# Substitutions in a nanobody against a PLAT/LH2 domain protein

The target is a PLAT/LH2 domain-containing protein from Streptomyces.

Target sequence: MTDYRIAVYTADIDGAGTDANVYLTLYGSYGSSGEVQIDSASDDFERGSVHLSTFAFRELGSLGSLRVRHDNGGNRPGWFLDRIEVTNESDGSEWSFGCNRWLSDTDDDGRIERRLKATRIKN

Starting nanobody, numbered sequentially along the chain: QVQLQESGGGLVQAGGSLRLSCAASGRTSSVIDIGWFRKAPGKEREFVAAIDRSTGRIYYADSVKGRFAFSRDNAKNTVYLQMNSLKPEDTAVYYCVAIEPSDDDDDENGLIYYWGQGTQVTVSS

The predicted pose of the binder on its target:
């Protein structure tokens, strides 16, 4: 088992925050993490915030993508995600997953789930 | 693109050893990982061991740590898996794999896997 630190950056624009539950799946060269919920409090994903969490997964290898979604719940479920950064704390590898789009059933293209491609930013 | 040729499988008694080989050829410049997966009947394909070519680090599945040893011969463009202390639960088809980033936005995992044809390893009690 390996600790992965996950940093979720909500954009600093009007209405970007979400009250919905947020879920994430990592996909690596050796396997996937399975889906996990990355929020534990009602204001974790406020406008301009960085949510930090750590999960133990089996070694995933080189990350290729992730899937991020929310459950469209709460009073204001729409969410403008800037990016997600993931660090493998055992070897210091780091990846960025750019988004810069809405996860919203009413804005942008109406999607509440997105697949984001990995960019390796630290070996 | 990448071609992989495996050898070294067979039938062995529990506690025995086998050495798998995988020769890689073709266009390997974009390959980021090379290694081994296995598929047992009734189970999903699982990671066994691999090298991250960018860092040179070798990774093992927890189930094989301390029993299997991954190595490489860069001059022959070949990787090896030395399998010691074999157990009946190691019985599987072992696949060599080369993995590279995908340019295709439709790829769910963001990766392309090149698979060898597989070599059967059978461990009897």
């Amino acid at each position: 088992m390996t600790d992965y630190r996950i940093a979720v950056y909500t954009a600093d624009i009007d209405g970007a925050g979400t009250d919905a539950n947020v879920y994430l799946t990592l996909y690596g060269s050796y396997g996937s993490s399975g889906e996990v919920q990355i929020d534990s409090a009602s204001d974790d994903f406020e406008r301009g915030s960085v949510h930090l969490s750590t999960f133990a997964f089996r070694e995933l290898g080189s990350l290729g993508s992730l899937r991020v979604r929310h459950d469209n719940g709460g009073n204001r479920p729409g969410w403008f995600l800037d990016r997600i950064e993931v660090t493998n704390e055992s070897d210091g590898s780091e990846w960025s997953f750019g988004c810069n789009r809405w996860l919203s059933d009413t804005d942008d293209d109406g999607r509440i789930e997105r697949r984001l491609k990995a960019t390796r930013i630290k070996n | 693109q990448v071609q992989l040729q495996e050898s070294g499988g067979g039938l062995v008694q529990a506690g025995g050893s086998l050495r798998l080989s995988c020769a890689a050829s073709g266009r390997t410049s974009s390959v980021i990982d090379i290694g081994w997966f296995r598929k047992a009947p009734g189970k999903e394909r699982e990671f066994v061991a691999a090298i991250d070519r960018s860092t040179g680090r070798i990774y093992y599945a927890d189930s094989v740590k301390g029993r299997f040893a991954f190595s490489r011969d860069n001059a022959k463009n070949t990787v090896y898996l030395q399998m010691n202390s074999l157990k009946p639960e190691d019985t599987a088809v072992y696949y060599c794999v080369a993995i590279e980033p995908s340019d295709d936005d439709d790829d769910e995992n963001g990766l392309i896997y090149y698979w060898g044809q597989g070599t059967q390893v059978t461990v009897s009690s």

All structures and binding outcomes here are computed predictions, and none has been measured in an experiment.

## 1. D to Y at position 106

In the prediction, D to Y at position 106 likely leaves complex formation unaffected. Neither side chain makes a lasting contact with the target from this CDR3 position, so the new ring apparently has nothing to work with. The starting nanobody remains the parent sequence, the best design so far.

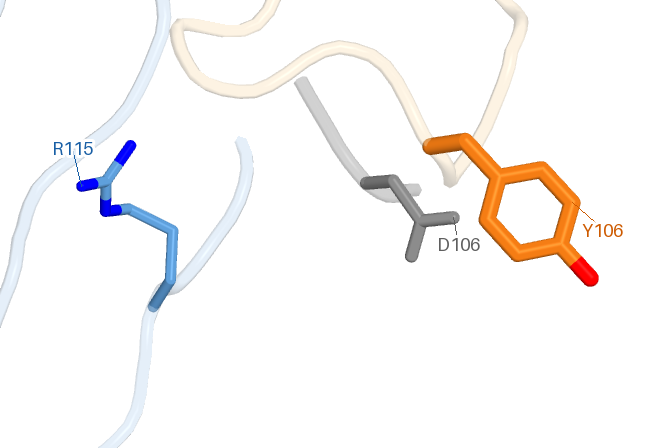
D to Y at position 106, with the old side chain in gray, the new one in orange and target R115 in blue. Dashes in these pictures mark polar contacts in a single prediction; some don't hold up in repeat predictions, and the text doesn't count them.

## 2. D to W at position 105

Next to the parent sequence, the variant with D to W at position 105 is predicted to bind worse. In CDR3, D105 only grazes target K117, whereas W105 lies against target S65, R115, L116 and K117 and hydrogen bonds to R115 through its backbone. However, binder R57, S102 and N109 lose hydrogen bonds. Accommodating the ring may cost more than its contacts return, and D105 stays.

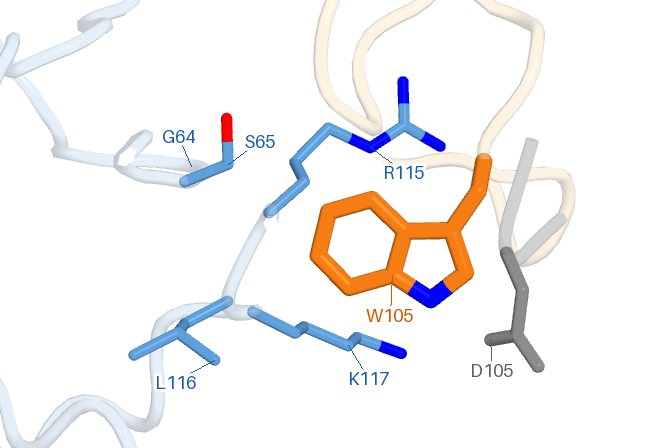
D to W at position 105, with target S65, R115, L116 and K117.

## 3. E to D at position 108

For E to D at position 108, the computed verdict is neutral. E108 in CDR3 forms a salt bridge with target R67 and backbone hydrogen bonds to target S65 and R115. The shorter D108 merely rests against R115. Binder N109 gains a hydrogen bond to R115, perhaps compensating, while binder R57 loses its bond to target D91. The parent sequence is unchanged.

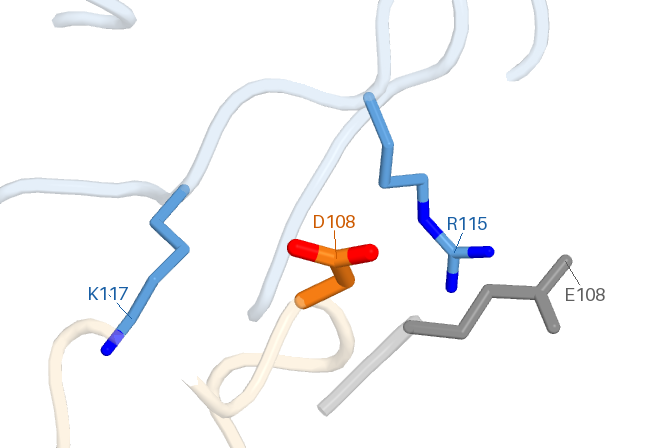
E to D at position 108, with the old binder laid onto the new pose beside target R115 and K117.

## 4. D to E at position 33 and L to P at position 111

Carrying D to E at position 33 and L to P at position 111, the modelled complex appears far less stable than the parent's. In the parent, D33 in CDR1 hydrogen bonds to target S29 and Y30, and L111 in CDR3 covers target G28, S29 and G64. The variant cannot be placed reliably, so its contacts offer no explanation. Proline restricts the backbone and glutamate lengthens the side chain, so either could be responsible. Both are dropped.

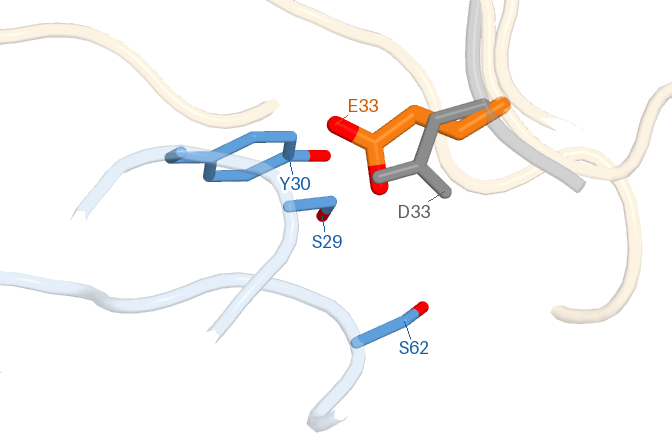
D to E at position 33, with the variant laid onto the earlier design's pose beside target S29, Y30 and S62.

## 5. D to W at position 107 and E to W at position 108

Together, D to W at position 107 and E to W at position 108 are predicted to disfavor complex formation. W107 loses the backbone hydrogen bond to target R115. W108 keeps its backbone bonds and meets target Y27, but gives up the salt bridge with target R67. Bulky, uncharged rings may suit this basic patch poorly, though their separate effects are unknown. Neither is kept.

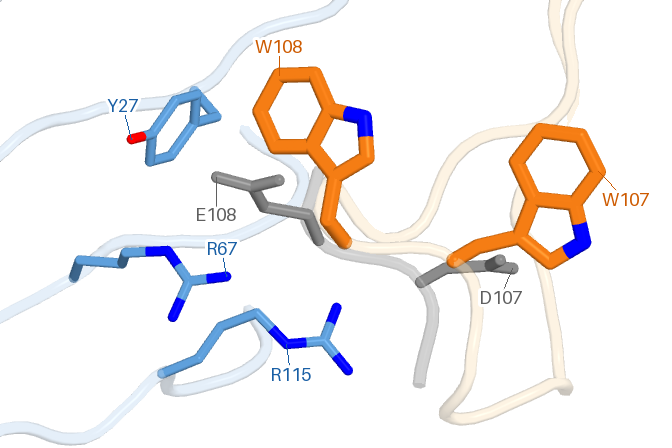
D to W at position 107 and E to W at position 108, with target Y27, R67 and R115.

## 6. L to I at position 111

Next to the parent sequence, the variant with L to I at position 111 is expected to bind about equally well. Isoleucine retains contact with target S29 and G64 but not G28, and contacts elsewhere are both gained and lost. A hydrophobic side chain of the same size seems an adequate stand-in. L111 stays.

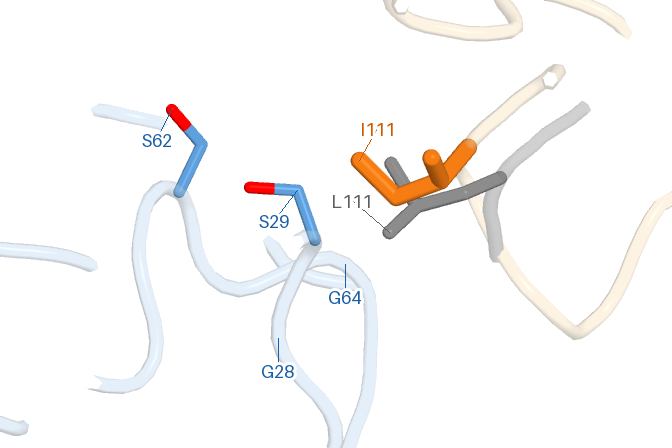
L to I at position 111, with target G28, S29, S62 and G64.

## 7. D to G at position 104 and E to D at position 108

For D to G at position 104 with E to D at position 108, the predicted verdict is neutral. Position 104 in CDR3 only brushes target K117 before and after, and D108 now has no persistent contact. As in step 3, the salt bridge to target R67 looks dispensable. Neither substitution is carried forward.

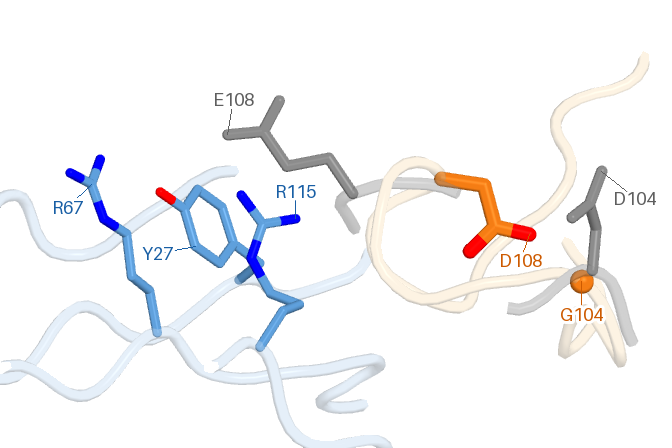
D to G at position 104 and E to D at position 108, with target Y27, R67 and R115.

## 8. L to T at position 111

Carrying L to T at position 111, the computed complex appears much less stable than the parent's. Threonine loses leucine's hold on target G28, S29 and G64, and binder R57, S102 and E108 lose hydrogen bonds. Isoleucine shares threonine's branching and is tolerated, so the likelier trouble is the smaller, more polar side chain. The substitution is discarded.

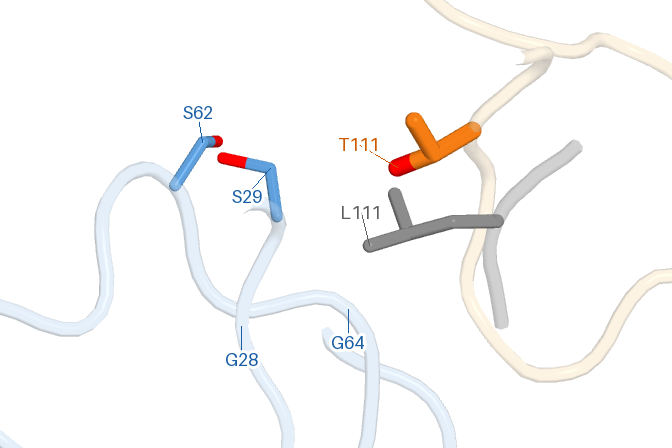
L to T at position 111, with target G28, S29, S62 and G64.

## 9. L to F at position 111

In the prediction, L to F at position 111 likely favors complex formation. Phenylalanine keeps the contacts with target G28, S29 and G64 and extends to S62 and L63. Glycines leave the target's backbone accessible, which plausibly suits a broad, flat ring. Binder I99 also reaches target Y30, and these gains seem to outweigh polar contacts lost by binder D33, D52 and S102. This variant becomes the parent sequence.

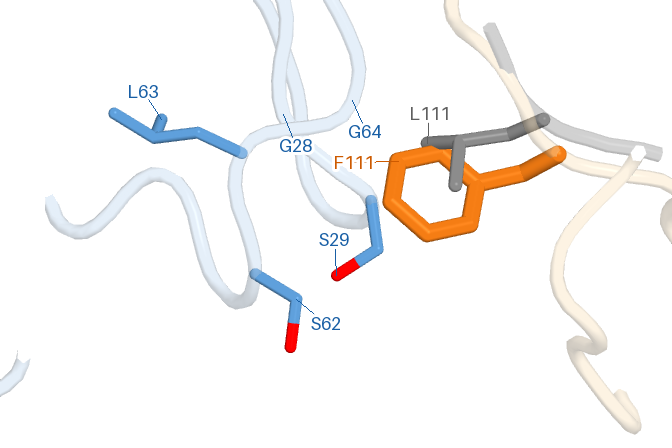
L to F at position 111, with target G28, S29, S62, L63 and G64.

## 10. D to Y at position 33 and D to S at position 107

Next to the new parent, the variant with D to Y at position 33 and D to S at position 107 is predicted to bind far worse. Y33 still touches target Y30, but hydrogen bonds to target S62 instead. S107 loses a marginal contact with target R115, and binder E108 no longer rests against that arginine. The missing bond to Y30 is a plausible cause, although the pair does not isolate it. Both are dropped.

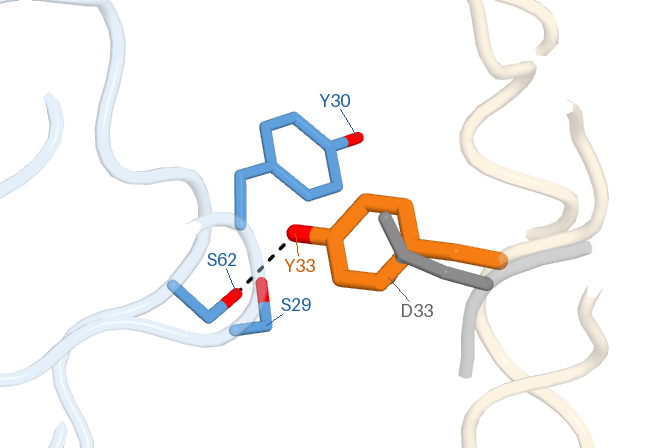
D to Y at position 33, with target S29, Y30 and S62.

## 11. D to E at position 107

For D to E at position 107, the computed verdict is neutral. D107 only skims target R115, and the longer glutamate finds no regular partner, so little seems to be at stake. The parent sequence stands.

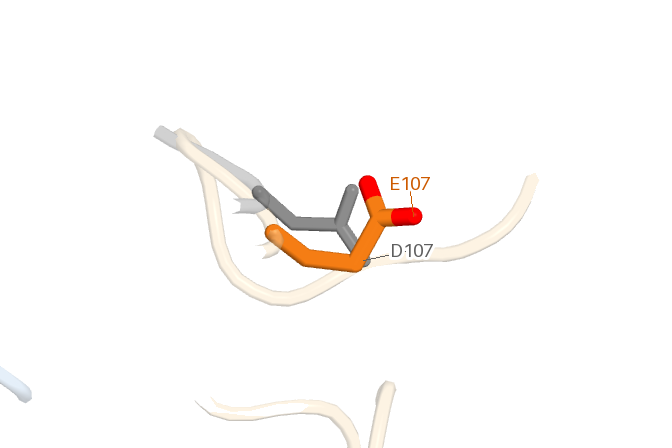
D to E at position 107, with no target residue near enough to draw.

## 12. Y to L at position 59 and D to P at position 103

Carrying Y to L at position 59 and D to P at position 103, the modelled complex appears far less stable than the parent's. L59 in CDR2 still lies against target Y30 and E59 but, lacking a hydroxyl, loses the hydrogen bond to target D91. Position 103 grazes target K117 either way, though proline may constrain CDR3. Either change could explain the loss, and neither is kept.

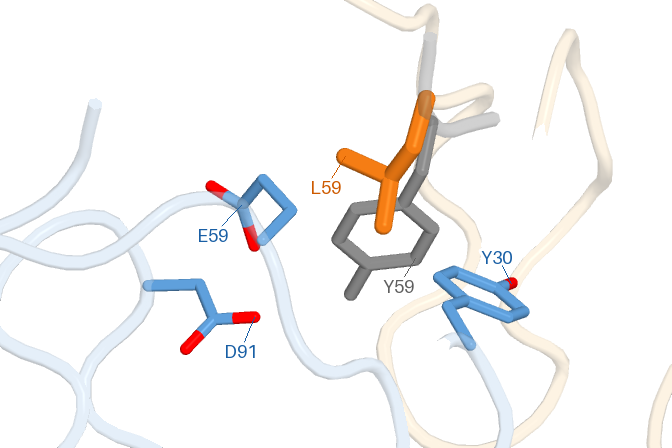
Y to L at position 59, with target Y30, E59 and D91.

## 13. A to Y at position 50 and N to I at position 109

Together, A to Y at position 50 and N to I at position 109 are predicted to strongly disfavor complex formation. The small A50 in CDR2 sits against target Y30. Y50 also reaches target E59 and G61, hydrogen bonding to E59, but binder D33 loses its hydrogen bond to Y30 and binder Y59 loses contact with it. This suggests crowding around that target ring. I109 in CDR3 touches target Y27 as N109 does, yet may also contribute. Both are discarded.

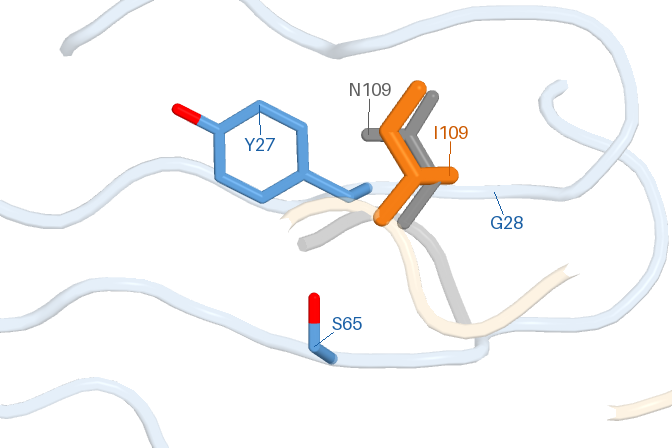
N to I at position 109, with target Y27, G28 and S65.

## 14. D to A at position 107

Next to the parent sequence, the variant with D to A at position 107 is expected to bind about equally well. The faint contact with target R115 disappears, while binder N109 gains a hydrogen bond there and binder D105 and E108 lose polar contacts. Tolerance of alanine suggests that position 33 is the main problem in step 10. D107 stays.

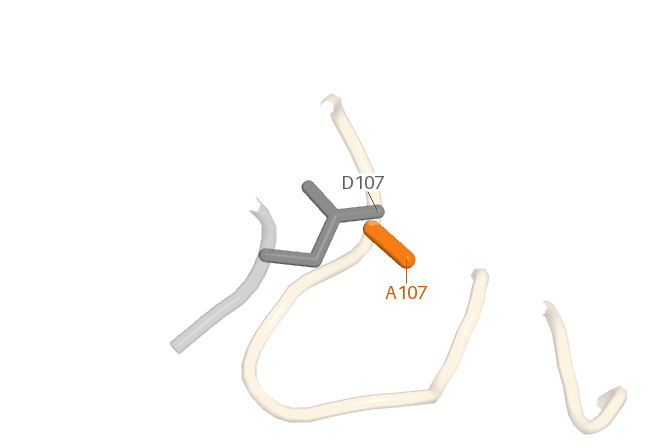
D to A at position 107, with no target residue near enough to draw.

## 15. S to G at position 30 and D to H at position 33

For S to G at position 30 with D to H at position 33, the predicted verdict is a gain. Binder position 30 in CDR1 has no lasting target contact in either form. H33 preserves the hydrogen bond to target Y30, adds bonds to target S29 and S62, and nestles against Y30 and S62. Binder D52 regains its salt bridge with target R120.

Histidine's compact ring can both donate and accept hydrogen bonds, which may suit these hydroxyl-rich loops. Unlike tyrosine in step 10, it reaches S62 without sacrificing the bond to Y30. Glycine could still help by altering the loop's shape, so the credit belongs to the pair. Both enter the parent sequence.

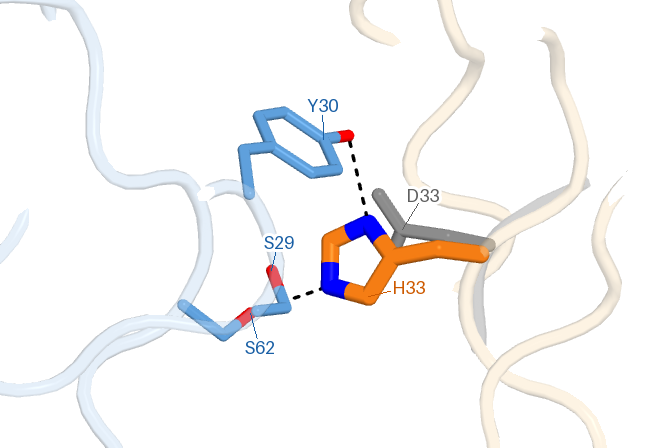
D to H at position 33, with target S29, Y30 and S62.

## 16. D to G at position 52

Carrying D to G at position 52, the computed complex appears less stable than the new parent's. Glycine removes the CDR2 salt bridge with target R120. Binder R57 also moves away from R120 and loses its hydrogen bond to the backbone of target N123. The acid may help these two positive arginines sit close together. D52 is retained.

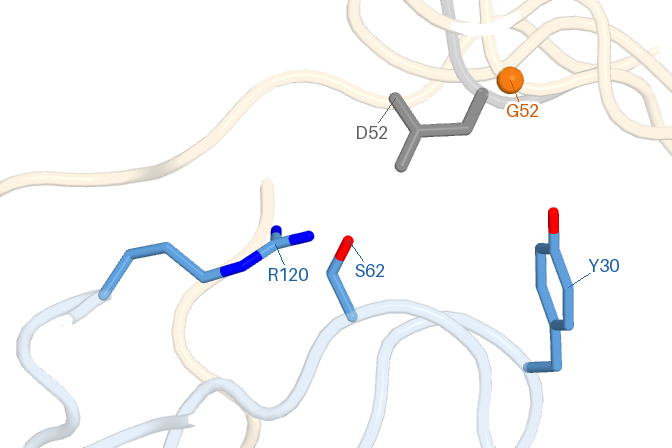
D to G at position 52, with target Y30, S62 and R120.

## 17. D to T at position 107

In the prediction, D to T at position 107 likely leaves complex formation unaffected. A glancing contact with target R115 becomes a backbone hydrogen bond, and binder E108 now touches and hydrogen bonds to target Y27. Extra contacts do not always improve a design, and the parent sequence stands.

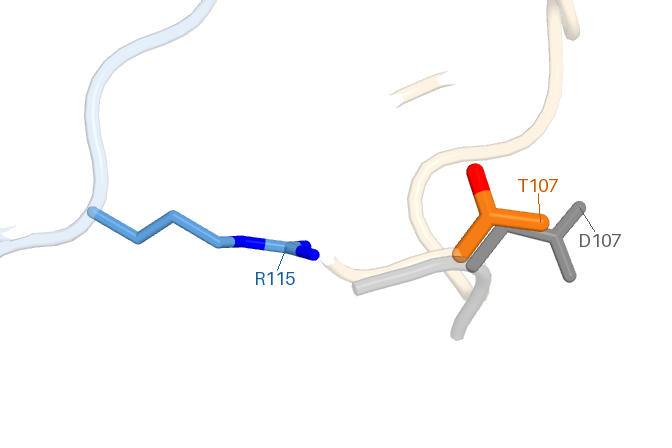
D to T at position 107, with target R115.

## 18. S to T at position 54 and F to W at position 111

Next to the parent sequence, the variant with S to T at position 54 and F to W at position 111 is predicted to bind about equally well. T54 in CDR2 loses a slight contact with target R120. W111 covers target S29, S62 and G64 and hydrogen bonds to the S62 backbone, but leaves G28 and L63. Binder D105 loses its salt bridge with target K117. The changes seem to balance, and neither is adopted.

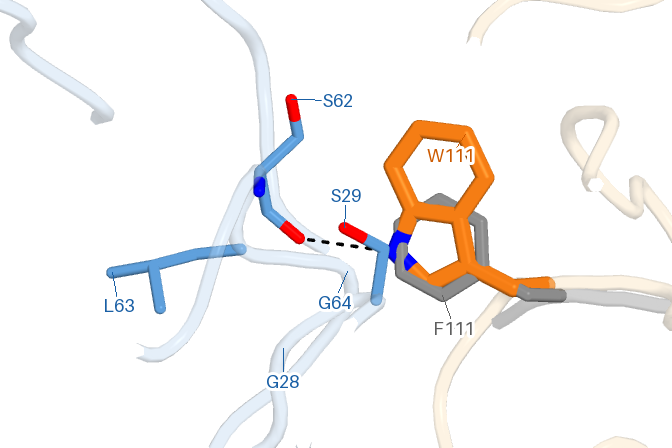
F to W at position 111, with target G28, S29, S62, L63 and G64.

## What this target wants from a binder

The best design carries S to G at position 30, D to H at position 33 and L to F at position 111. It is predicted to bind far better than the starting nanobody, with a confidently modelled interface.

Final sequence: QVQLQESGGGLVQAGGSLRLSCAASGRTSGVIHIGWFRKAPGKEREFVAAIDRSTGRIYYADSVKGRFAFSRDNAKNTVYLQMNSLKPEDTAVYYCVAIEPSDDDDDENGFIYYWGQGTQVTVSS

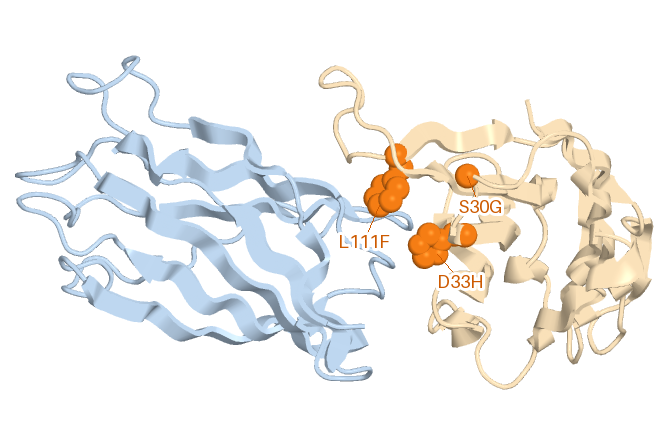
The whole final complex, with the target in pale blue, the binder in pale orange and side chains that differ from the start as orange spheres.

The predictions favor a close fit around target S29 and Y30. Binder H33, F37, F47, A50, Y59 and I99 surround Y30, while binder Y113 holds S29. Position 33 seems to need a side chain that hydrogen bonds to Y30, ideally a histidine that also reaches the nearby serines. A small residue at 50 and tyrosine at 59 look worth keeping, although the evidence at all three positions comes from paired substitutions.

Single substitutions support a sizeable hydrophobic residue at 111, preferably phenylalanine, over target G28 and G64, and an aspartate at 52 facing target R120. Positions 104 and 106 to 108 tolerate several changes without benefit. The predictions argue against a small polar residue at 111 and against tryptophan at 105 or at 107 and 108 together. With less certainty, they also argue against proline at 103 or 111, glutamate or tyrosine at 33, and added bulk beside target Y30.